User: The target is a Phage-Barnase-EndoU-ColicinE5/D-RelE like nuclease 4 domain-containing protein from Bacillota.

Target sequence: MVEQSFKERVRLKLMNCAVLYYELLVQKDYLIFSREFKYQKYYIVSAFEDNFLHLTGVHTNLQAKNFFEKCYQKTLEDGDFEINDKSQKGSVRRKMSVLENAIQIFSSEAIVVEENFNKNRISCSFASSDKVCTIGFTKTKLAKPQTILKGYQLHDEVKVDLILSRNKGETDFQTVVYNTLDMTLEECMELIKTK

Starting nanobody, numbered sequentially: DVQLVESGGGLVQPGGSLRLSCAASGRNFSRRLMGWFRQAPGKAREFVVAIRFSVAMIDAVSLEGRFTISRDNAKNTVYLQINSLRPEDTAVYYCASGRPGGGGWADERELYDYWGQGTLVTVSS

Every binding verdict here is computed from predicted structures, and nothing is measured.

In the first round, does binding go down with glutamate in place of the binder's Gly103?

Expert: Yes, predicted binding goes down. Glu103 packs against the target's Val132 and forms a salt bridge with Lys150, but the pose shifts and binder Trp105 loses its Phe6 contact and a hydrogen bond. Those losses may outweigh the gains. The starting design remains the parent.

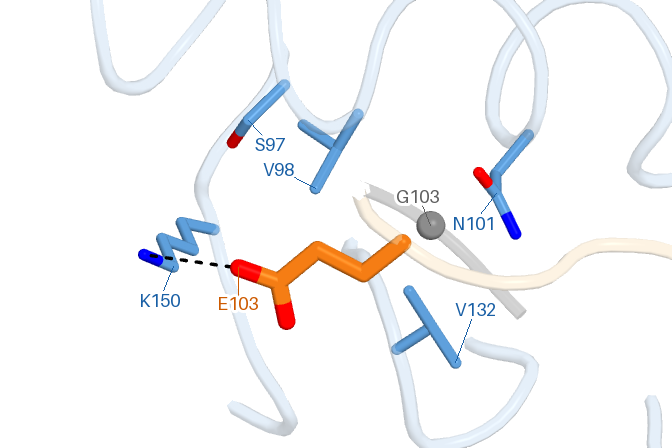
Glutamate in place of Gly103 near target Val132 and Lys150, with the old side chain gray, the new one orange and target residues blue. In every panel, a dashed line is a polar contact in that particular model; the description keeps to bonds found in a majority of the models.

User: For tighter binding, is leucine in place of Met57, with valine in place of Ile58, worth synthesizing?

Expert: Probably not; predicted binding is about level, so the parent stays. Both old CDR2 residues graze the target's Asn16, and their replacements only brush Lys13, Glu100 and Leu12.

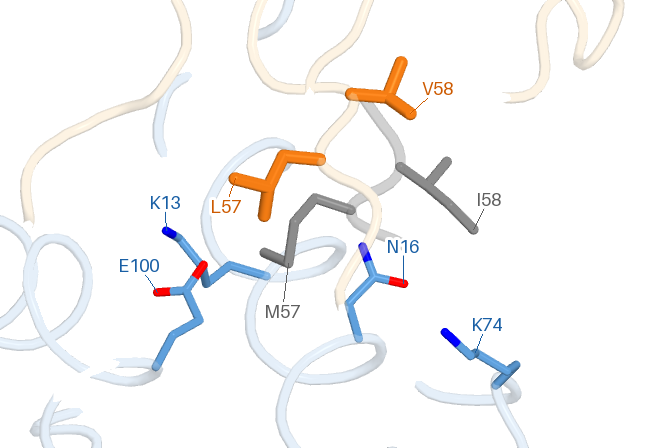
Leucine and valine at binder positions 57 and 58, with target Lys13, Asn16 and Glu100.

User: Is histidine in place of Phe53, with asparagine in place of Val55, a downgrade?

Expert: Yes, a large predicted downgrade, with no reliable pose. Phe53 rests against the target's Glu100, Asn101 and Gln104, and Val55 against Leu20. Polar replacements plausibly weaken this packing.

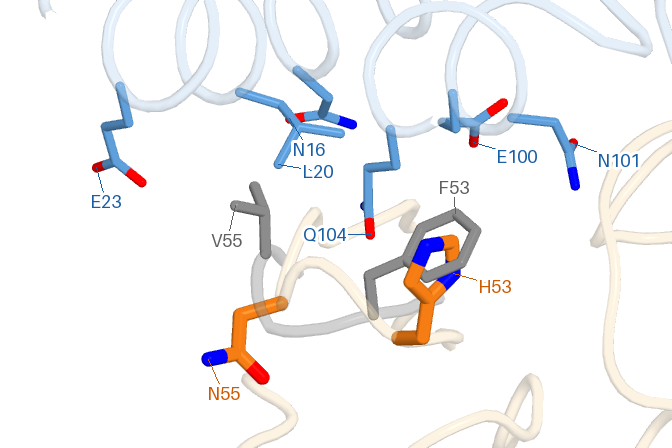
Histidine 53 and asparagine 55 overlaid on the parent's pose, near target Leu20 and Gln104.

User: With valine in place of Gly102, phenylalanine in place of Gly104, aspartate in place of Trp105 and isoleucine in place of Asp107, does it bind less well?

Expert: Yes, far less well in the prediction, which cannot settle on a pose. In the parent, these CDR3 glycines hydrogen-bond to the target's Asn101 and Ser97, Trp105 packs around Phe6 and Met96, and Asp107 pairs with Arg9. Any of the substitutions could be responsible.

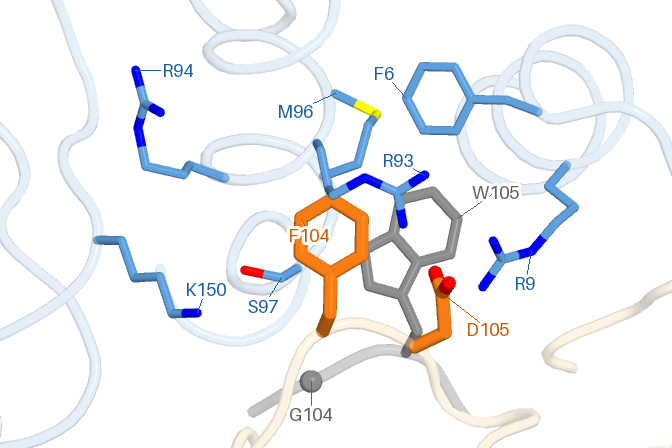
Aspartate 105 and phenylalanine 104 overlaid on the parent's pose, near target Phe6, Met96 and Ser97.

User: Does asparagine in place of Ser54, with serine in place of Asp107, disrupt association?

Expert: No, predicted association improves greatly, making this the parent. Position 54 has no steady contact before or after, and position 107 loses its salt bridge to target Arg9. The pose shifts: binder Arg31 reaches the target's Ser107 backbone and Glu109, while binder Arg52 escapes the like charge of Lys13. Similar changes accompany the first round's decline, however, so they don't fully explain the gain.

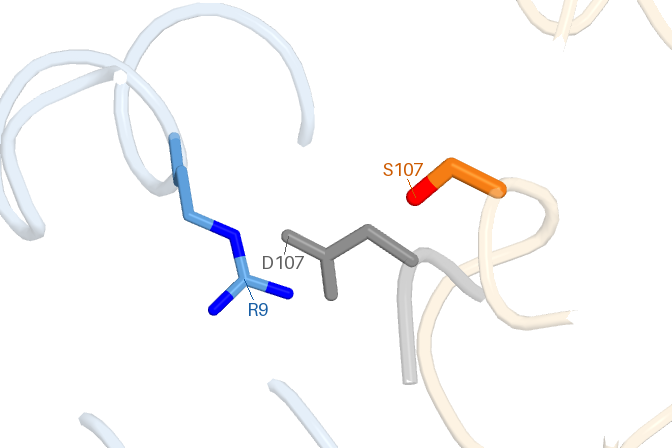
Serine in place of binder Asp107, with target Arg9.

User: Would leucine in place of Met57, alone this time, hurt the grip?

Expert: No, the modelled grip improves, and Leu57 joins the parent. Both side chains pack against the target's Asn16, and contacts with target Leu20 and Asn101 disappear elsewhere, leaving the improvement unexplained.

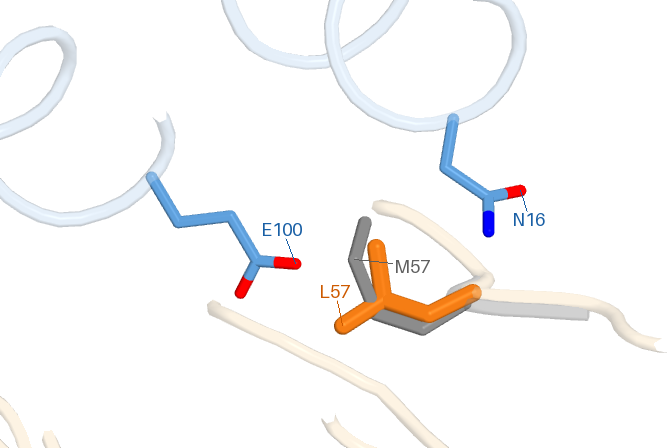
Leucine in place of Met57, with target Asn16 and Glu100.

User: Does binding drop with asparagine in place of Arg52, valine in place of Ile58, aspartate in place of Ser107 and arginine in place of Leu111?

Expert: No, predicted binding rises, and all four carry forward. Position 52 trades a salt bridge with the target's Glu100 for hydrogen bonds to Glu100 and Gln104. Asp107 regains target Arg9, Val58 keeps isoleucine's contacts, and position 111 still has no steady partner. No single substitution can take the credit.

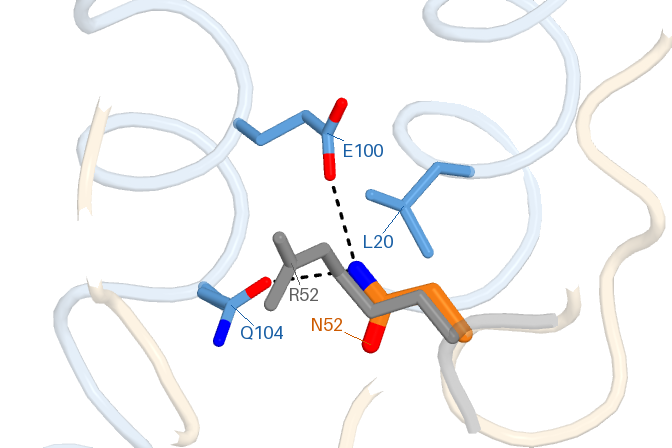
Asparagine in place of Arg52, with target Glu100 and Gln104.

User: Is asparagine in place of Val58 worth making?

Expert: No, it is predicted to bind far worse. The backbone hydrogen bond to target Asn16 survives, but packing against Lys74 goes. Lysine's long hydrocarbon stem probably suits a nonpolar neighbor better.

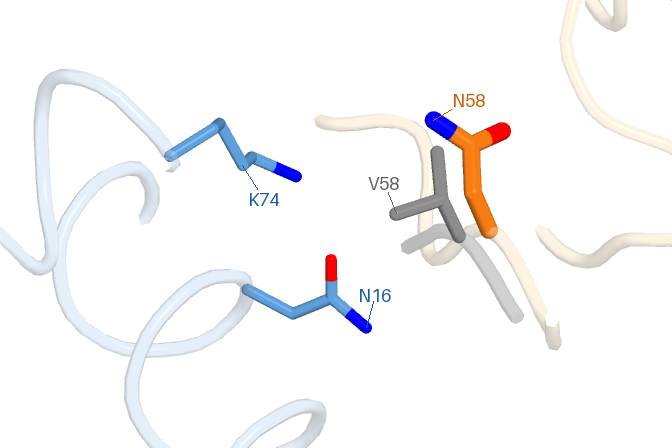
Asparagine in place of Val58, with target Asn16 and Lys74.

User: Should threonine in place of Val55, with isoleucine in place of Val58, count as a downgrade?

Expert: Yes, a steep predicted one, without a dependable pose. Val55 lies against the target's Val19, Leu20 and Glu23, where threonine would put a hydroxyl on a largely greasy surface. Earlier parents accommodate Ile58, so threonine is the likelier cause, though it isn't tested alone.

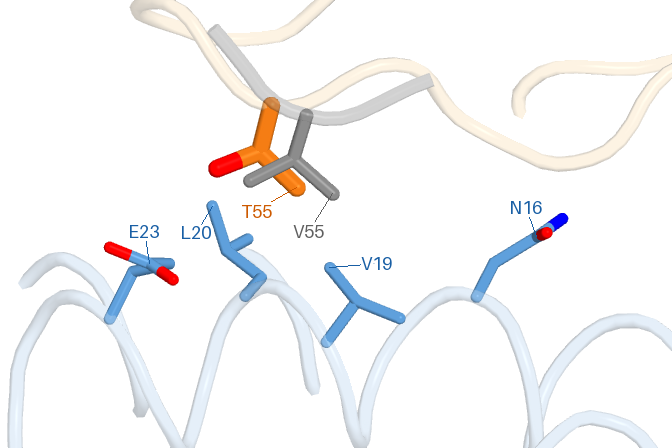
Threonine in place of Val55, with target Val19, Leu20 and Glu23.

User: Does glycine in place of Arg31, with leucine in place of Phe53, bind less well than the parent?

Expert: Yes, much less well by prediction. Position 31, in CDR1, loses its hydrogen bond to the target's Ser107 backbone. Phe53 packs against target Leu24, Gln104 and Ser107, whereas the smaller leucine only skims that area. Both losses may contribute.

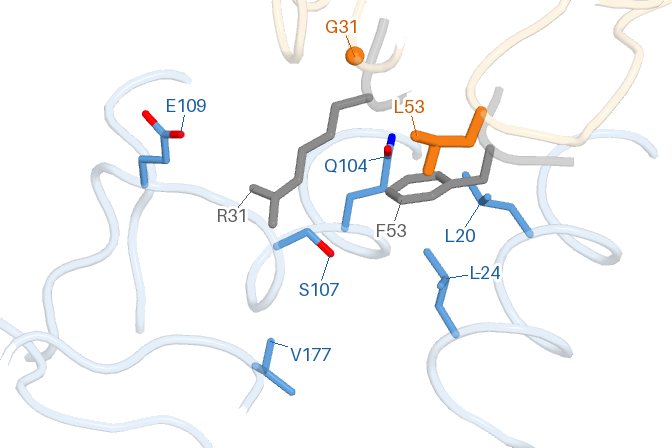
Leucine 53 and glycine 31, with target Leu24, Gln104 and Ser107.

User: Is association disrupted by leucine in place of Gly102, tyrosine in place of Gly103, serine in place of Gly104 and serine in place of Asp107?

Expert: Yes, severely in the model, which finds no convincing pose. The parent's Gly103 hydrogen-bonds to target Asn101, and Gly104 to Lys13 and Ser97. Side chains may crowd this close backbone approach. Serine 107 seems less suspect, having appeared in earlier parents.

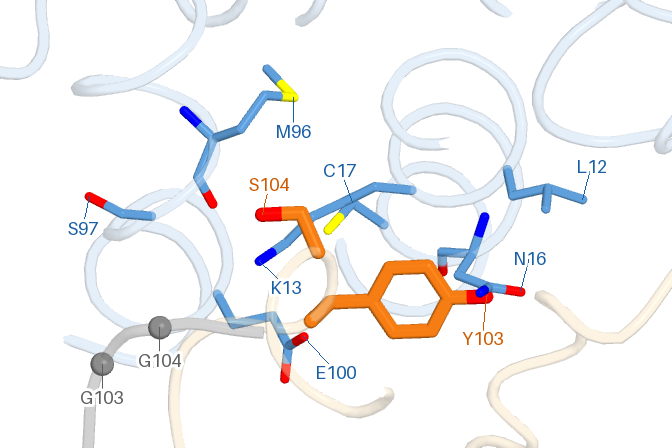
Serine 104 and tyrosine 103 overlaid on the parent's pose, near target Lys13 and Ser97.

User: Would isoleucine in place of Arg31 hurt the grip?

Expert: Yes, the predicted grip weakens sharply. Isoleucine cannot donate arginine's hydrogen bond to the target's Ser107 backbone, and contacts with target Glu100 and Lys74 vanish too. This lone substitution suggests Arg31 helps steady the wider interface.

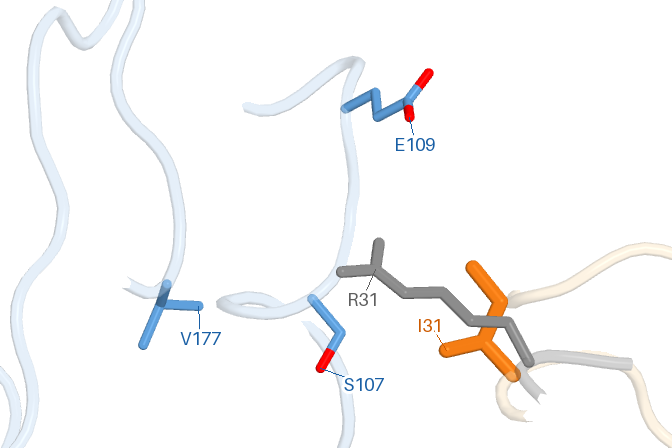
Isoleucine in place of Arg31, with target Ser107 and Glu109.

User: Does binding fall with glutamine in place of Ala56, leucine in place of Val58, alanine in place of Pro100 and proline in place of Gly104?

Expert: Yes, predicted binding falls a long way, and the pose is unresolved. Ala56 and Pro100 have only glancing contacts, but Val58 packs against target Lys74 and Gly104 bonds through its backbone. Proline restricts that backbone and lacks an amide hydrogen, making it one plausible cause.

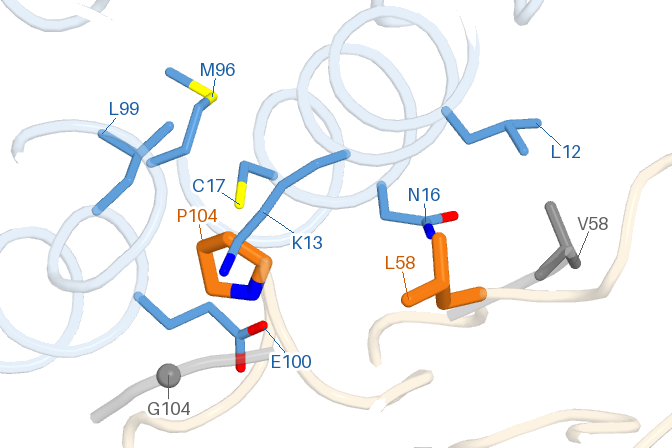
Proline 104 and leucine 58 overlaid on the parent's pose, near target Lys13 and Asn16.

User: Is it worth synthesizing methionine in place of Phe53, arginine in place of Gly103, lysine in place of Asp107 and aspartate in place of Glu108?

Expert: No, expected binding is far worse, with no trustworthy pose. The parent's Asp107 and Glu108 both form salt bridges with target Arg9, which could repel lysine. The Phe53 ring and flexible Gly103 also go, so the cause stays uncertain.

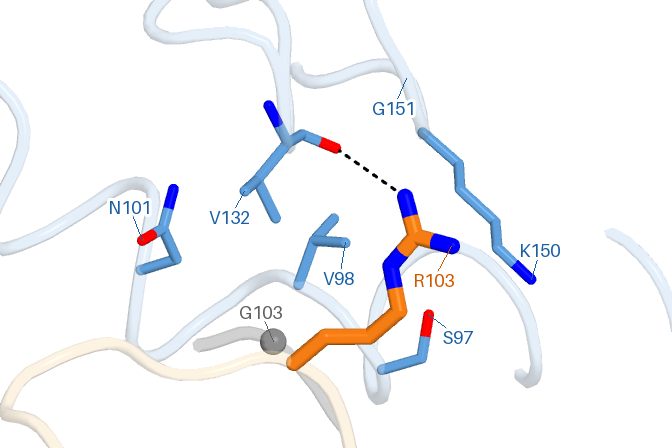
Arginine in place of Gly103, with target Asn101, Val132 and Lys150.

User: Is phenylalanine in place of Val55, with aspartate in place of Trp105, a downgrade?

Expert: Yes, a major predicted downgrade, leaving no clear pose. Phenylalanine may be too bulky beside the target's Val19 and Leu20, while small, charged aspartate is unlikely to replace tryptophan's packing against Phe6, Arg9, Lys13 and Met96.

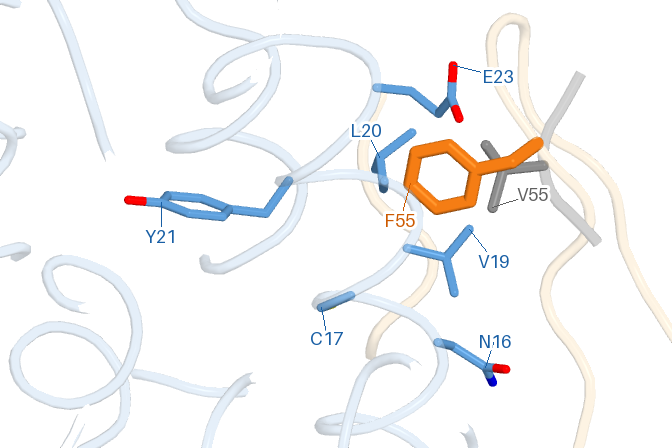
Phenylalanine 55 overlaid on the parent's pose, near target Val19, Leu20 and Glu23.

User: Which design comes out best, and what does this target want?

Expert: The seventh round's design, predicted to bind far better than the start, carries Asn52, Asn54, Leu57, Val58 and Arg111: DVQLVESGGGLVQPGGSLRLSCAASGRNFSRRLMGWFRQAPGKAREFVVAINFNVALVDAVSLEGRFTISRDNAKNTVYLQINSLRPEDTAVYYCASGRPGGGGWADERERYDYWGQGTLVTVSS

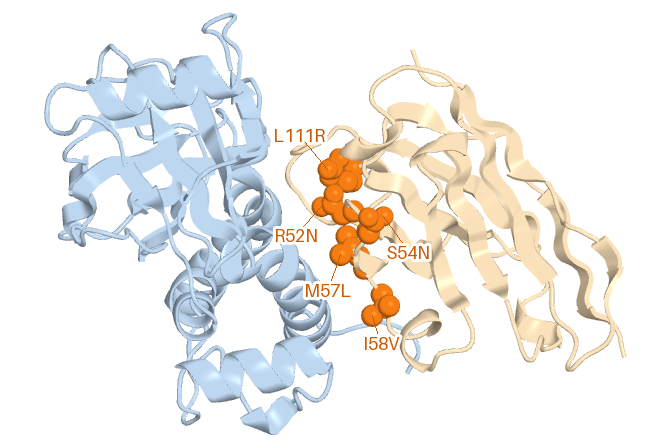
The final complex, with the target pale blue, the binder pale orange and side chains differing from the start as orange spheres.

Expert: The predictions favor Arg31 reaching the target's Ser107 backbone, and nonpolar CDR2 packing: aromatic Phe53 against target Leu24, compact Val55 against Val19 and Leu20, Leu57 against Asn16, and Val58 against Lys74. Binder Asn52 supplies hydrogen bonds to target Glu100 and Gln104.

In CDR3, they favor glycines bonding through the backbone to target Asn101, Lys13 and Ser97, and bulky Trp105 against Phe6 and Met96. Acidic residues at binder positions 107 and 108 complement target Arg9, although Asp107 appears dispensable.

Single substitutions argue against isoleucine at 31, asparagine at 58 and glutamate at 103. Combined substitutions suggest, less firmly, avoiding polar residues at 53 and 55, extra bulk at 55 or along the glycine stretch, and the loss of Trp105.